# Designing a Minibinder Against a DUF3887 Domain-Containing Protein

The target is a DUF3887 domain-containing protein from Sphingobacterium.

Target sequence: MKEFQRFFNEKKSDEIYRRLSAIYQAKISKEKFSLGMRKFVANVGLMQYFSFVDSASSGYNYTIKFENSDQLFSFLLNNEKQVLRMNFKEGA

Starting binder sequence: SDLLVTVEKTEDYALVTIRDADDPSIVYDKLRIWYFSYGPLYVKIRDKDGNILELIFEWSDDGNKLIITDDGKEYIVNLDEDPPTTEVVILPN

Here is the predicted structure of the unmutated complex.
């Protein structure tokens, strides 16, 4: 999470994309991912802090306080520590 | 309870509104499903009768459909259409 926060706040979406699994990268190009992430950052602002919530069937769950929004962040990693899944949901 | 699912397609996300099918003035949730995201998103809502509905949102393999699962029922949103359409499918036992 600390590395993700750093890449997120520094707008290094290409570094985040590099951490995605091959299956995830097959679903979305680097260009589309970077544009979407940049738009998300513009919407929610900088990540201020995060708190672990639990582990569930969806993976690991965190609450994240952004400048403009509170989000529930869910992600799952493979054995190579690449991101298999990630989602954000407002509120919570 | 049965749900009324409507979707507005935007450039960066699909805006999904979940309402009661019998009383659409009751909005249970309104959420943004960002196109850069991937994998199942789990959402809990409480209907007007107090029942907990556990929904699963997931993109189809080709990314053209948003699939929302409520136990034995699927709401399939086709984003290729303008406006998007929603089909309700009852899953076999």
């Amino acid at each position: 999470m600390k590395e993700f926060q750093r890449f997120f706040n520094e707008k290094k979406s290409d570094e985040i994309y590099r951490r995605l699994s091959a299956i995830y990268q097959a679903k979305i190009s680097k260009e589309k991912f970077s544009l979407g992430m940049r738009k998300f950052v513009a919407n929610v602002g900088l990540m201020q802090y995060f708190s672990f919530v639990d582990s569930a069937s969806s993976g690991y769950n965190y609450t994240i306080k952004f400048e403009n929004s509170d989000q529930l962040f869910s992600f799952l990693l493979n054995n190579e520590k690449q991101v298999l899944r990630m989602n954000f949901k407002e509120g919570a | 309870s049965d749900l009324l699912v409507t979707v507005e397609k935007t450039e960066d996300y699909a805006l999904v509104t979940i309402r009661d099918a019998d009383d659409p003035s009751i909005v249970y949730d309104k959420l943004r499903i960002w196109y850069f995201s991937y994998g199942p998103l789990y959402v809990k809502i409480r209907d007007k009768d107090g029942n907990i509905l556990e929904l699963i949102f997931e993109w189809s393999d080709d990314g053209n459909k948003l699939i929302i699962t409520d136990d034995g029922k699927e709401y399939i949103v086709n984003l290729d259409e303008d406006p998007p359409t929603t089909e309700v499918v009852i899953l076999p036992n």

All structures and binding effects described here are computed by models; none has been measured in an experiment.

## 1. D12E/Y42F

Problem: The starting design is the first running best. Asp12 sits in a binder loop and Tyr42 in strand 4. D12E lengthens an acidic side chain, while Y42F removes a hydroxyl from an aromatic ring. What happens when both mutations are made together?

Solution: Predicted binding is essentially unchanged, and the running best stays as it was. Asp12 lies against the target's Lys39 and forms a salt bridge with it, and Glu12 does both as well. Residue 42 touches the target's Ser58 as either Tyr or Phe. The likely reason for the flat result is that the negative charge and the aromatic ring are both kept.

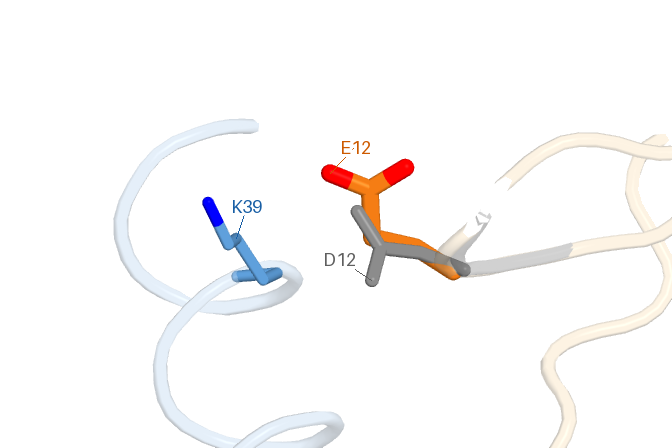
Close-up of D12E near target residue Lys39, with the old side chain in gray, the new one in orange and the target in blue. The close-ups each come from a single predicted structure, whose polar contacts are dashed; the text counts only contacts that most of the models share.

## 2. D70F

Problem: Asp70 is in strand 6 of the binder. D70F replaces a small, charged side chain with a large, nonpolar aromatic one. How does the mutant compare with the running best?

Solution: It ranks higher in silico, so D70F is carried forward. The contacts do not explain why: neither Asp70 nor Phe70 has a lasting contact with the target in the model. Any benefit would have to be indirect, and its source remains open.

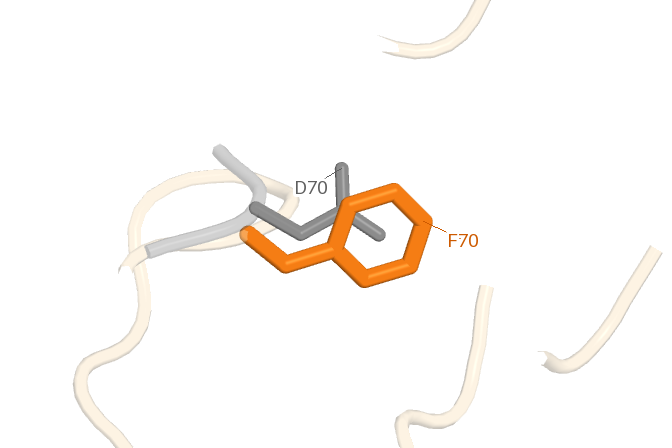
Close-up of D70F, where no target residue is close enough to be drawn.

## 3. F36Y

Problem: Phe36 is in a binder loop. F36Y keeps the aromatic ring and adds one hydroxyl group. Does the ring tolerate this small polar addition?

Solution: The mutation is predicted to impair binding severely, and it is not kept. In the running best, Phe36 fits among the target's Phe33, Gly36, Met37, Phe40 and Phe88, while its backbone hydrogen-bonds to the target's Tyr24. With Tyr36, the model finds no placement it can trust, so the new contacts cannot be read. A plausible inference is that a polar hydroxyl is poorly suited to such largely nonpolar surroundings.

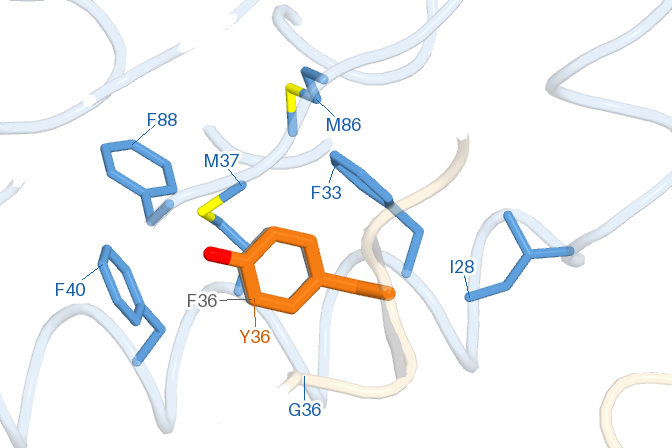
Close-up of F36Y with target residues Ile28, Phe33, Gly36, Met37, Phe40, Met86 and Phe88.

## 4. L31F

Problem: Leu31 lies in strand 3 of the binder. L31F exchanges a branched nonpolar side chain for an aromatic one. What does this do to the ranking?

Solution: Predicted binding is improved, and Phe31 joins the running best. Both Leu31 and Phe31 rest against the target's Lys89, and in the mutant the binder's Leu41 reaches Lys89 too. Perhaps the size and nonpolar character of phenylalanine suit the space beside the long lysine side chain.

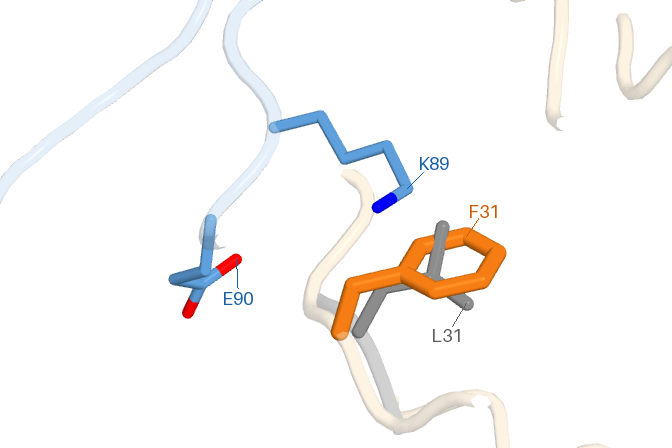
Close-up of L31F with target residues Lys89 and Glu90.

## 5. E11D

Problem: Glu11 is a loop residue of the binder. E11D keeps its negative charge but shortens the side chain. Is the shorter acid as good?

Solution: The mutant ranks about level with the running best, which is retained. Glu11 forms a salt bridge with the target's Lys39, whereas Asp11 has no lasting contact with the target. Since the binder's Asp12 still pairs with Lys39, the loss may matter little.

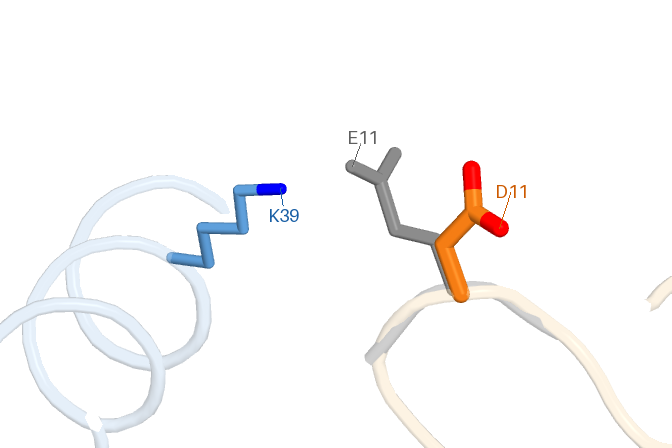
Close-up of E11D with target residue Lys39.

## 6. E11I

Problem: At the same loop position, E11I replaces the acid with a branched, nonpolar side chain. What follows when the charge goes altogether?

Solution: Predicted binding is again unchanged, and Glu11 stays in the running best. Ile11 loses the salt bridge to the target's Lys39 and finds no settled contact of its own. Elsewhere, the binder's Phe36 gains contact with the target's Met86, and its Tyr42 with the target's Ser57. The remaining charge on Asp12 may again cover for the lost one.

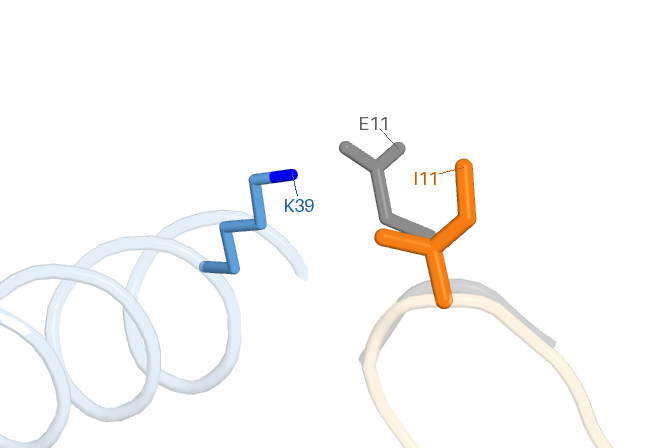
Close-up of E11I with target residue Lys39.

## 7. E11A

Problem: E11A trims loop residue Glu11 to a single methyl group, removing both charge and reach. Does the ranking move?

Solution: It hardly does: the mutant performs on a par with the running best in silico and is not adopted. The salt bridge between Glu11 and the target's Lys39 disappears, and Ala11 puts nothing in its place. The inference is the same as before, that Asp12 supplies enough negative charge near Lys39.

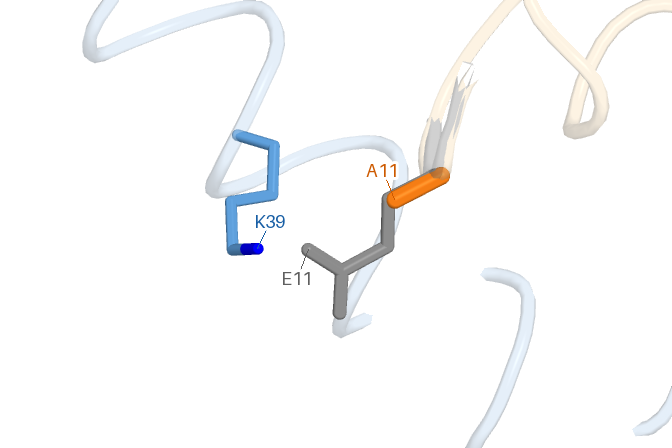
Close-up of E11A with target residue Lys39.

## 8. D61V/G63E

Problem: Asp61 and Gly63 share a binder loop. D61V removes a negative charge, and G63E introduces one two residues along. What is the net effect of moving the charge?

Solution: Predicted binding is about the same, so neither mutation is carried forward. Residue 61 only grazes the target's Lys27, whether it is Asp or Val. Gly63 has no lasting target contact, but Glu63 lies against Lys27 and forms a salt bridge with it. The backbones of the binder's Tyr35 and Ser37 also gain hydrogen bonds to Lys27. The contacts do not show why these additions bring no predicted gain.

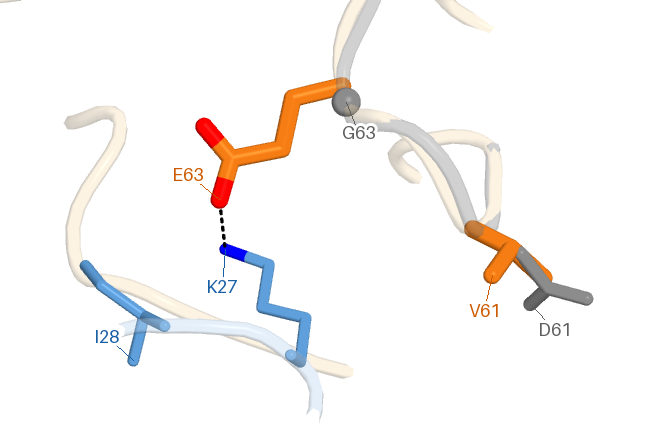
Close-up of G63E and D61V with target residues Lys27 and Ile28.

## 9. F31E

Problem: Phe31, in strand 3, belongs to the running best. F31E puts a negatively charged side chain where the aromatic ring was. Can charge do the ring's job?

Solution: The mutant underperforms the running best in silico, and Phe31 stays. Phe31 rests against the target's Lys89. Glu31 also touches Lys89, adds a salt bridge to it, and hydrogen-bonds through its side chain to the backbone of the target's Glu90. Yet it also brings its negative charge close to that of Glu90, and this repulsion is a likely cost. The binder's Arg32 loses its backbone hydrogen bond to Glu90, and Tyr38 its contact with the target's Ile23.

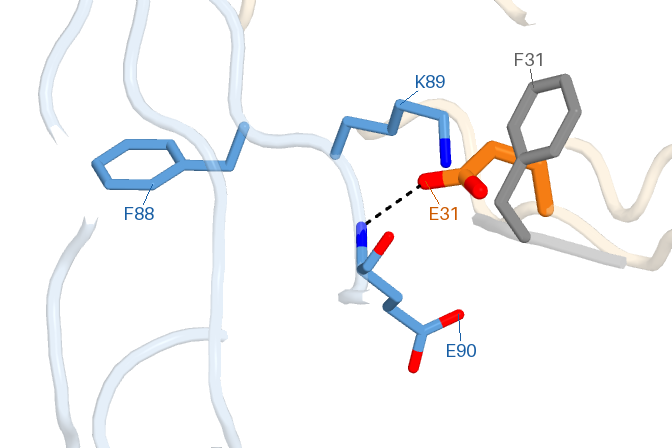
Close-up of F31E with target residues Phe88, Lys89 and Glu90.

## 10. R32S

Problem: Arg32 is the next residue in strand 3. R32S swaps a long, positively charged side chain for a short, polar, neutral one. How much does the arginine contribute?

Solution: Little, by this prediction: the ranking is about the same, and Arg32 remains. Arg32 hydrogen-bonds to the target's Asn43 and both touches and forms a salt bridge with the target's Glu90. Ser32 gives these up but makes a side-chain hydrogen bond to Glu90, and the backbone hydrogen bond to Glu90 survives. That retained polar link may partly compensate.

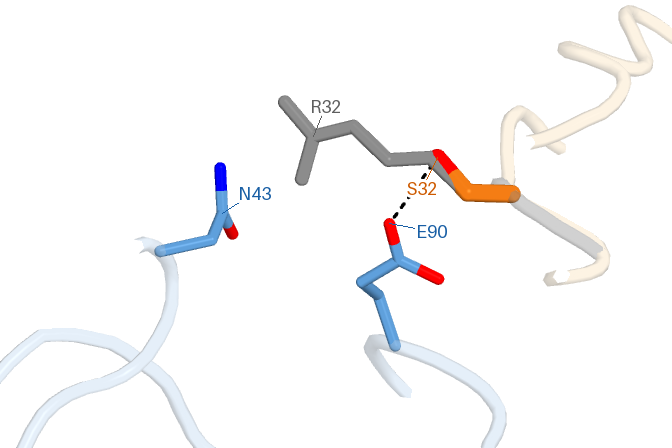
Close-up of R32S with target residues Asn43 and Glu90.

## 11. G39W/Y42T

Problem: Gly39 is in a binder loop and Tyr42 in strand 4. G39W adds a very large aromatic side chain, while Y42T replaces an aromatic one with something small and polar. How does the pair fare?

Solution: Predicted binding is greatly reduced, and the running best is kept. Gly39's backbone hydrogen bond to the target's Asn87 is lost, leaving Trp39 only in light contact with the target's Arg85 and Asn87. Thr42 no longer reaches the target's Ser58, and the binder's Ser37 loses its hydrogen bond to Asn87. Phe36 does gain contact with the target's Met86. Crowding by tryptophan is a reasonable suspicion, but this mutant cannot separate the two mutations.

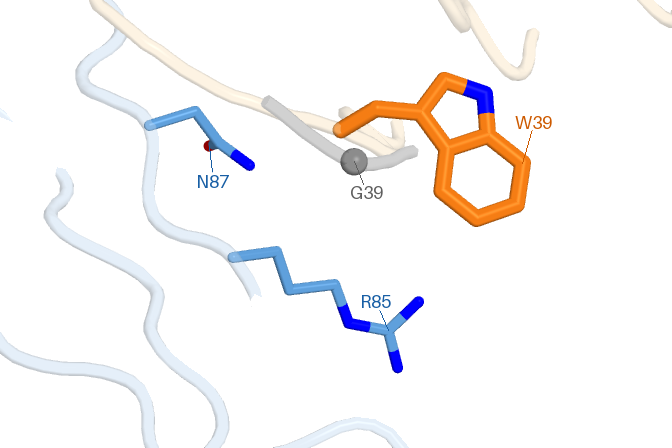
Close-up of G39W with target residues Arg85 and Asn87.

## 12. S37G/E81S

Problem: Ser37 and Glu81 are in separate binder loops. S37G removes a small polar side chain, and E81S replaces an acid with a short neutral residue. What do they do together?

Solution: The mutant outperforms the running best in silico, and both mutations are carried forward. Ser37 hydrogen-bonds to and touches the target's Asn87, while Gly37 merely brushes the target's Tyr24, Met86 and Asn87. Residue 81 has no lasting target contact before or after. The binder's Phe36 gains contact with Met86, but Arg32 loses its hydrogen bond to the target's Asn43. These mixed changes do not clearly explain the gain, and the credit cannot be divided.

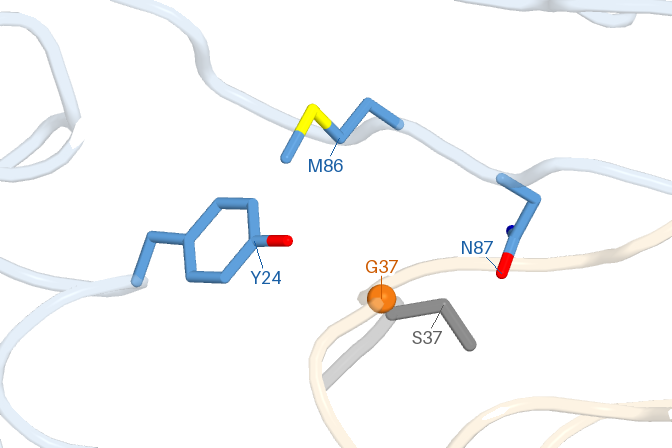
Close-up of S37G with target residues Tyr24, Met86 and Asn87.

## 13. F36N

Problem: F36N replaces the aromatic ring of loop residue Phe36 with a smaller, polar amide. Can a polar side chain serve here?

Solution: The mutant ranks far lower, and Phe36 is retained. In the running best, Phe36 lies among the target's Phe33, Gly36, Met37, Phe40, Met86 and Phe88, with a backbone hydrogen bond to Tyr24. For Asn36, the model gives no dependable placement from which to read contacts. Asparagine's polarity probably fits these mainly nonpolar neighbours badly.

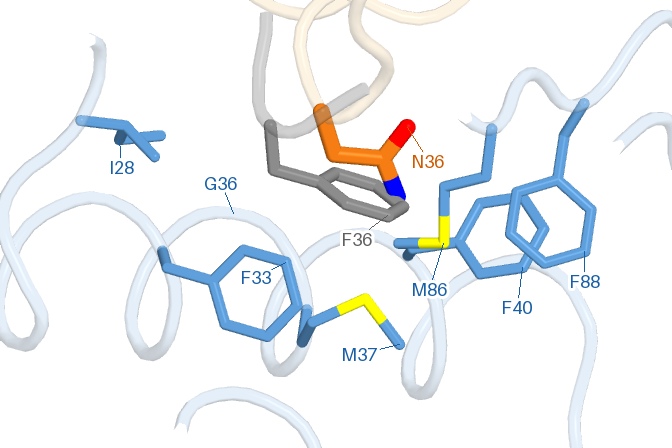
Close-up of F36N with target residues Ile28, Phe33, Gly36, Met37, Phe40, Met86 and Phe88.

## 14. F31W

Problem: F31W keeps an aromatic side chain in strand 3 but makes it larger. Is more aromatic surface useful?

Solution: Not according to the model, which predicts much weaker binding; Phe31 stays. Phe31 touches the target's Lys89 and Glu90, but Trp31 touches only Lys89. The binder's Arg32 also loses its backbone hydrogen bond to Glu90. Tryptophan may simply be too bulky for this spot.

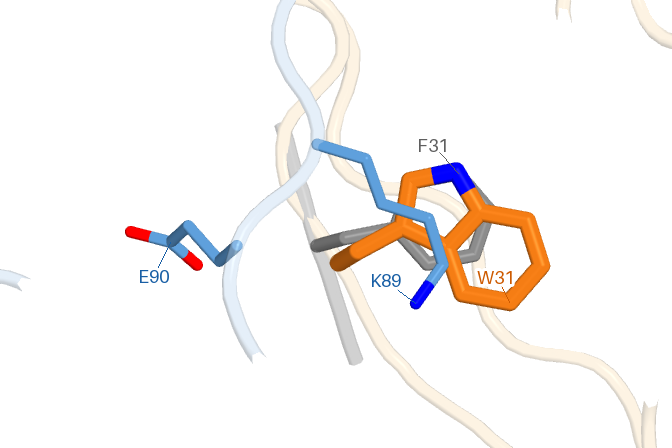
Close-up of F31W with target residues Lys89 and Glu90.

## 15. P40I

Problem: Pro40 is in a binder loop. P40I replaces its compact ring with a flexible, branched side chain that is also nonpolar. Are the two interchangeable?

Solution: They are not in this prediction: binding is strongly impaired, and Pro40 is kept. Both residues rest against the target's Arg85. Ile40 gains a backbone hydrogen bond to the target's Asn87, but neighbouring Gly39 loses its own. The binder's Arg32 regains a hydrogen bond to the target's Asn43. With gains and losses so evenly matched, the contacts do not account for the large drop.

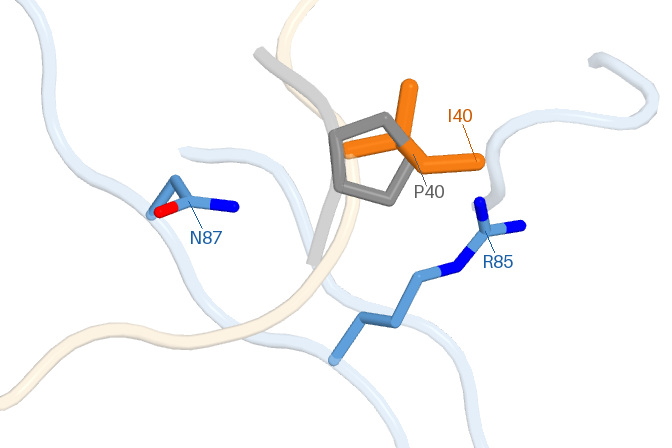
Close-up of P40I with target residues Arg85 and Asn87.

## 16. G39S

Problem: G39S gives loop residue Gly39 a small polar side chain, with no other mutation alongside. Is there room for it?

Solution: Predicted binding falls far below that of the running best, so Gly39 remains. Ser39 touches the target's Arg85 and Asn87, but Gly39's backbone hydrogen bond to Asn87 is gone, as is that of the binder's Tyr38. Even this modest increase in size may disturb the close approach of the loop.

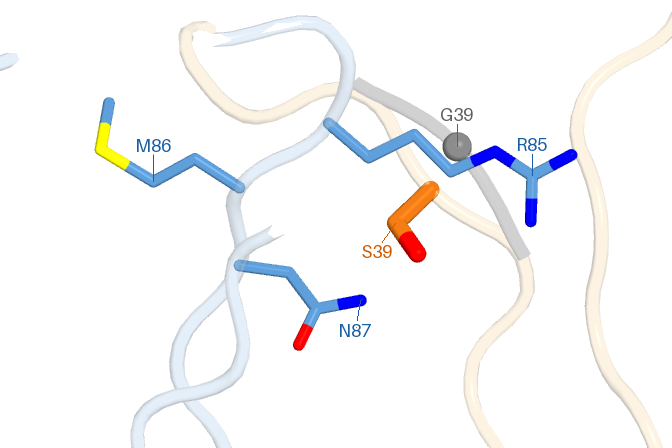
Close-up of G39S with target residues Arg85, Met86 and Asn87.

## 17. D12N/F31T

Problem: D12N neutralizes an acidic loop residue, and F31T replaces the strand 3 aromatic ring with a small, polar side chain. What is their combined effect?

Solution: The mutant ranks far lower, and neither mutation is adopted. Asn12 still touches the target's Lys39 but has no salt bridge to it, and the binder's Glu11 loses its salt bridge too. Thr31 hydrogen-bonds to the target's Glu90 but gives up Phe31's contacts with Lys89 and Glu90. Lost charge and lost nonpolar surface could both contribute; their shares are unknown.

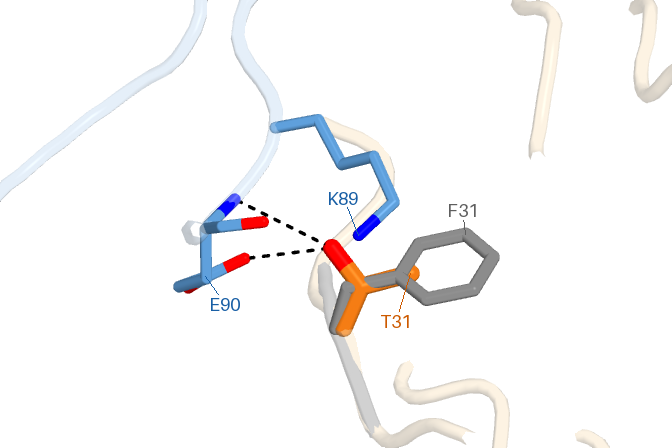
Close-up of F31T with target residues Lys89 and Glu90.

## 18. D61E

Problem: D61E lengthens an acidic side chain in a binder loop without changing its charge. Does the extra reach help?

Solution: Predicted binding is unchanged, and Asp61 stays. The backbone hydrogen bond from Asp61 to the target's Lys27 gives way to a glancing contact from Glu61. Meanwhile, the binder's Arg32 gains a hydrogen bond to the target's Asn43. The preserved charge is consistent with a neutral result.

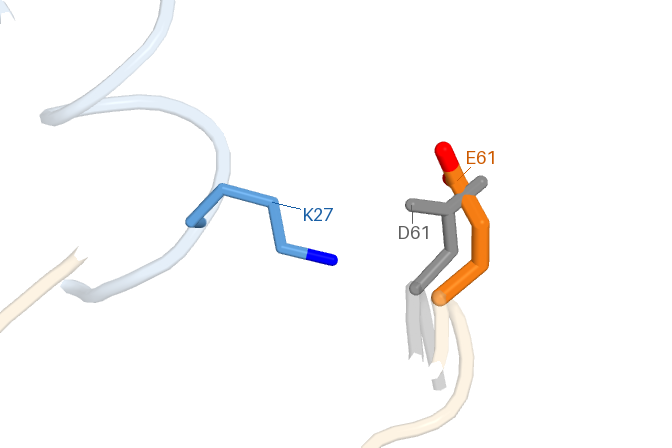
Close-up of D61E with target residue Lys27.

## 19. G37Q

Problem: Gly37 is in a loop of the running best. G37Q adds a long, polar side chain able to form hydrogen bonds. Does it improve on glycine?

Solution: The mutant ranks lower, and Gly37 is kept. Gln37 hydrogen-bonds to the target's Asn87 and to the backbone of the target's Phe88, and touches both residues. However, the binder's Phe36 loses its contact with the target's Met86. Glutamine's size may disturb that neighbouring aromatic residue, outweighing the new polar contacts.

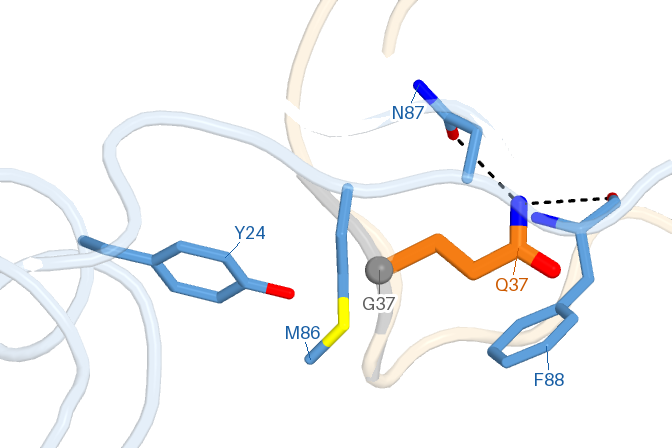
Close-up of G37Q with target residues Tyr24, Met86, Asn87 and Phe88.

## The Overall Best Design

The overall best is the S37G/E81S mutant, which also carries D70F and L31F. It is predicted to bind far better than the starting design.

Final binder sequence: SDLLVTVEKTEDYALVTIRDADDPSIVYDKFRIWYFGYGPLYVKIRDKDGNILELIFEWSDDGNKLIITFDGKEYIVNLDSDPPTTEVVILPN

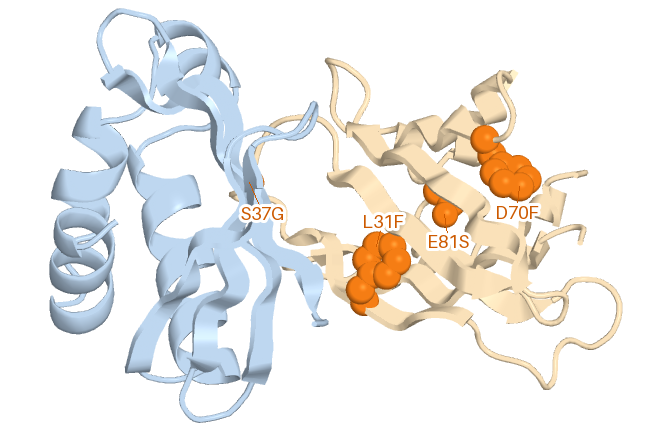
The whole final complex, with the target in pale blue, the binder in pale orange and the side chains that differ from the start shown as orange spheres.

## What This Target Wants From a Binder

The predictions favor a nonpolar aromatic residue at binder position 36, set among the target's Phe33, Met37, Phe40, Met86 and Phe88. Phenylalanine is preferred; Tyr and Asn both fare far worse, so polar groups are best avoided there.

The adjoining loop favors compactness. Keep Gly39, since serine alone is costly, and keep Pro40, though the contacts leave its advantage over isoleucine unexplained. Gly37 is preferred to glutamine, but its advantage over serine is uncertain because S37G came with E81S.

Beside the target's Lys89 and Glu90, position 31 favors phenylalanine. Leucine ranks lower, as do glutamate and the bulkier tryptophan. Threonine also appears in a poor mutant, but alongside D12N.

Near the target's Lys39, a negative charge at position 12 looks sensible. Glutamate is tolerated there together with Y42F, while the evidence against asparagine is clouded by F31T. Position 11 is forgiving, as Asp, Ile and Ala all leave the prediction unchanged. So is position 32, where serine can replace arginine, and position 61 accepts glutamate.

Phe70 is favored without touching the target, for reasons the contacts do not reveal. More broadly, added hydrogen bonds and salt bridges do not reliably raise the ranking: the predictions reward a well-fitted Phe36 and a slim loop beside it more than extra polar contacts.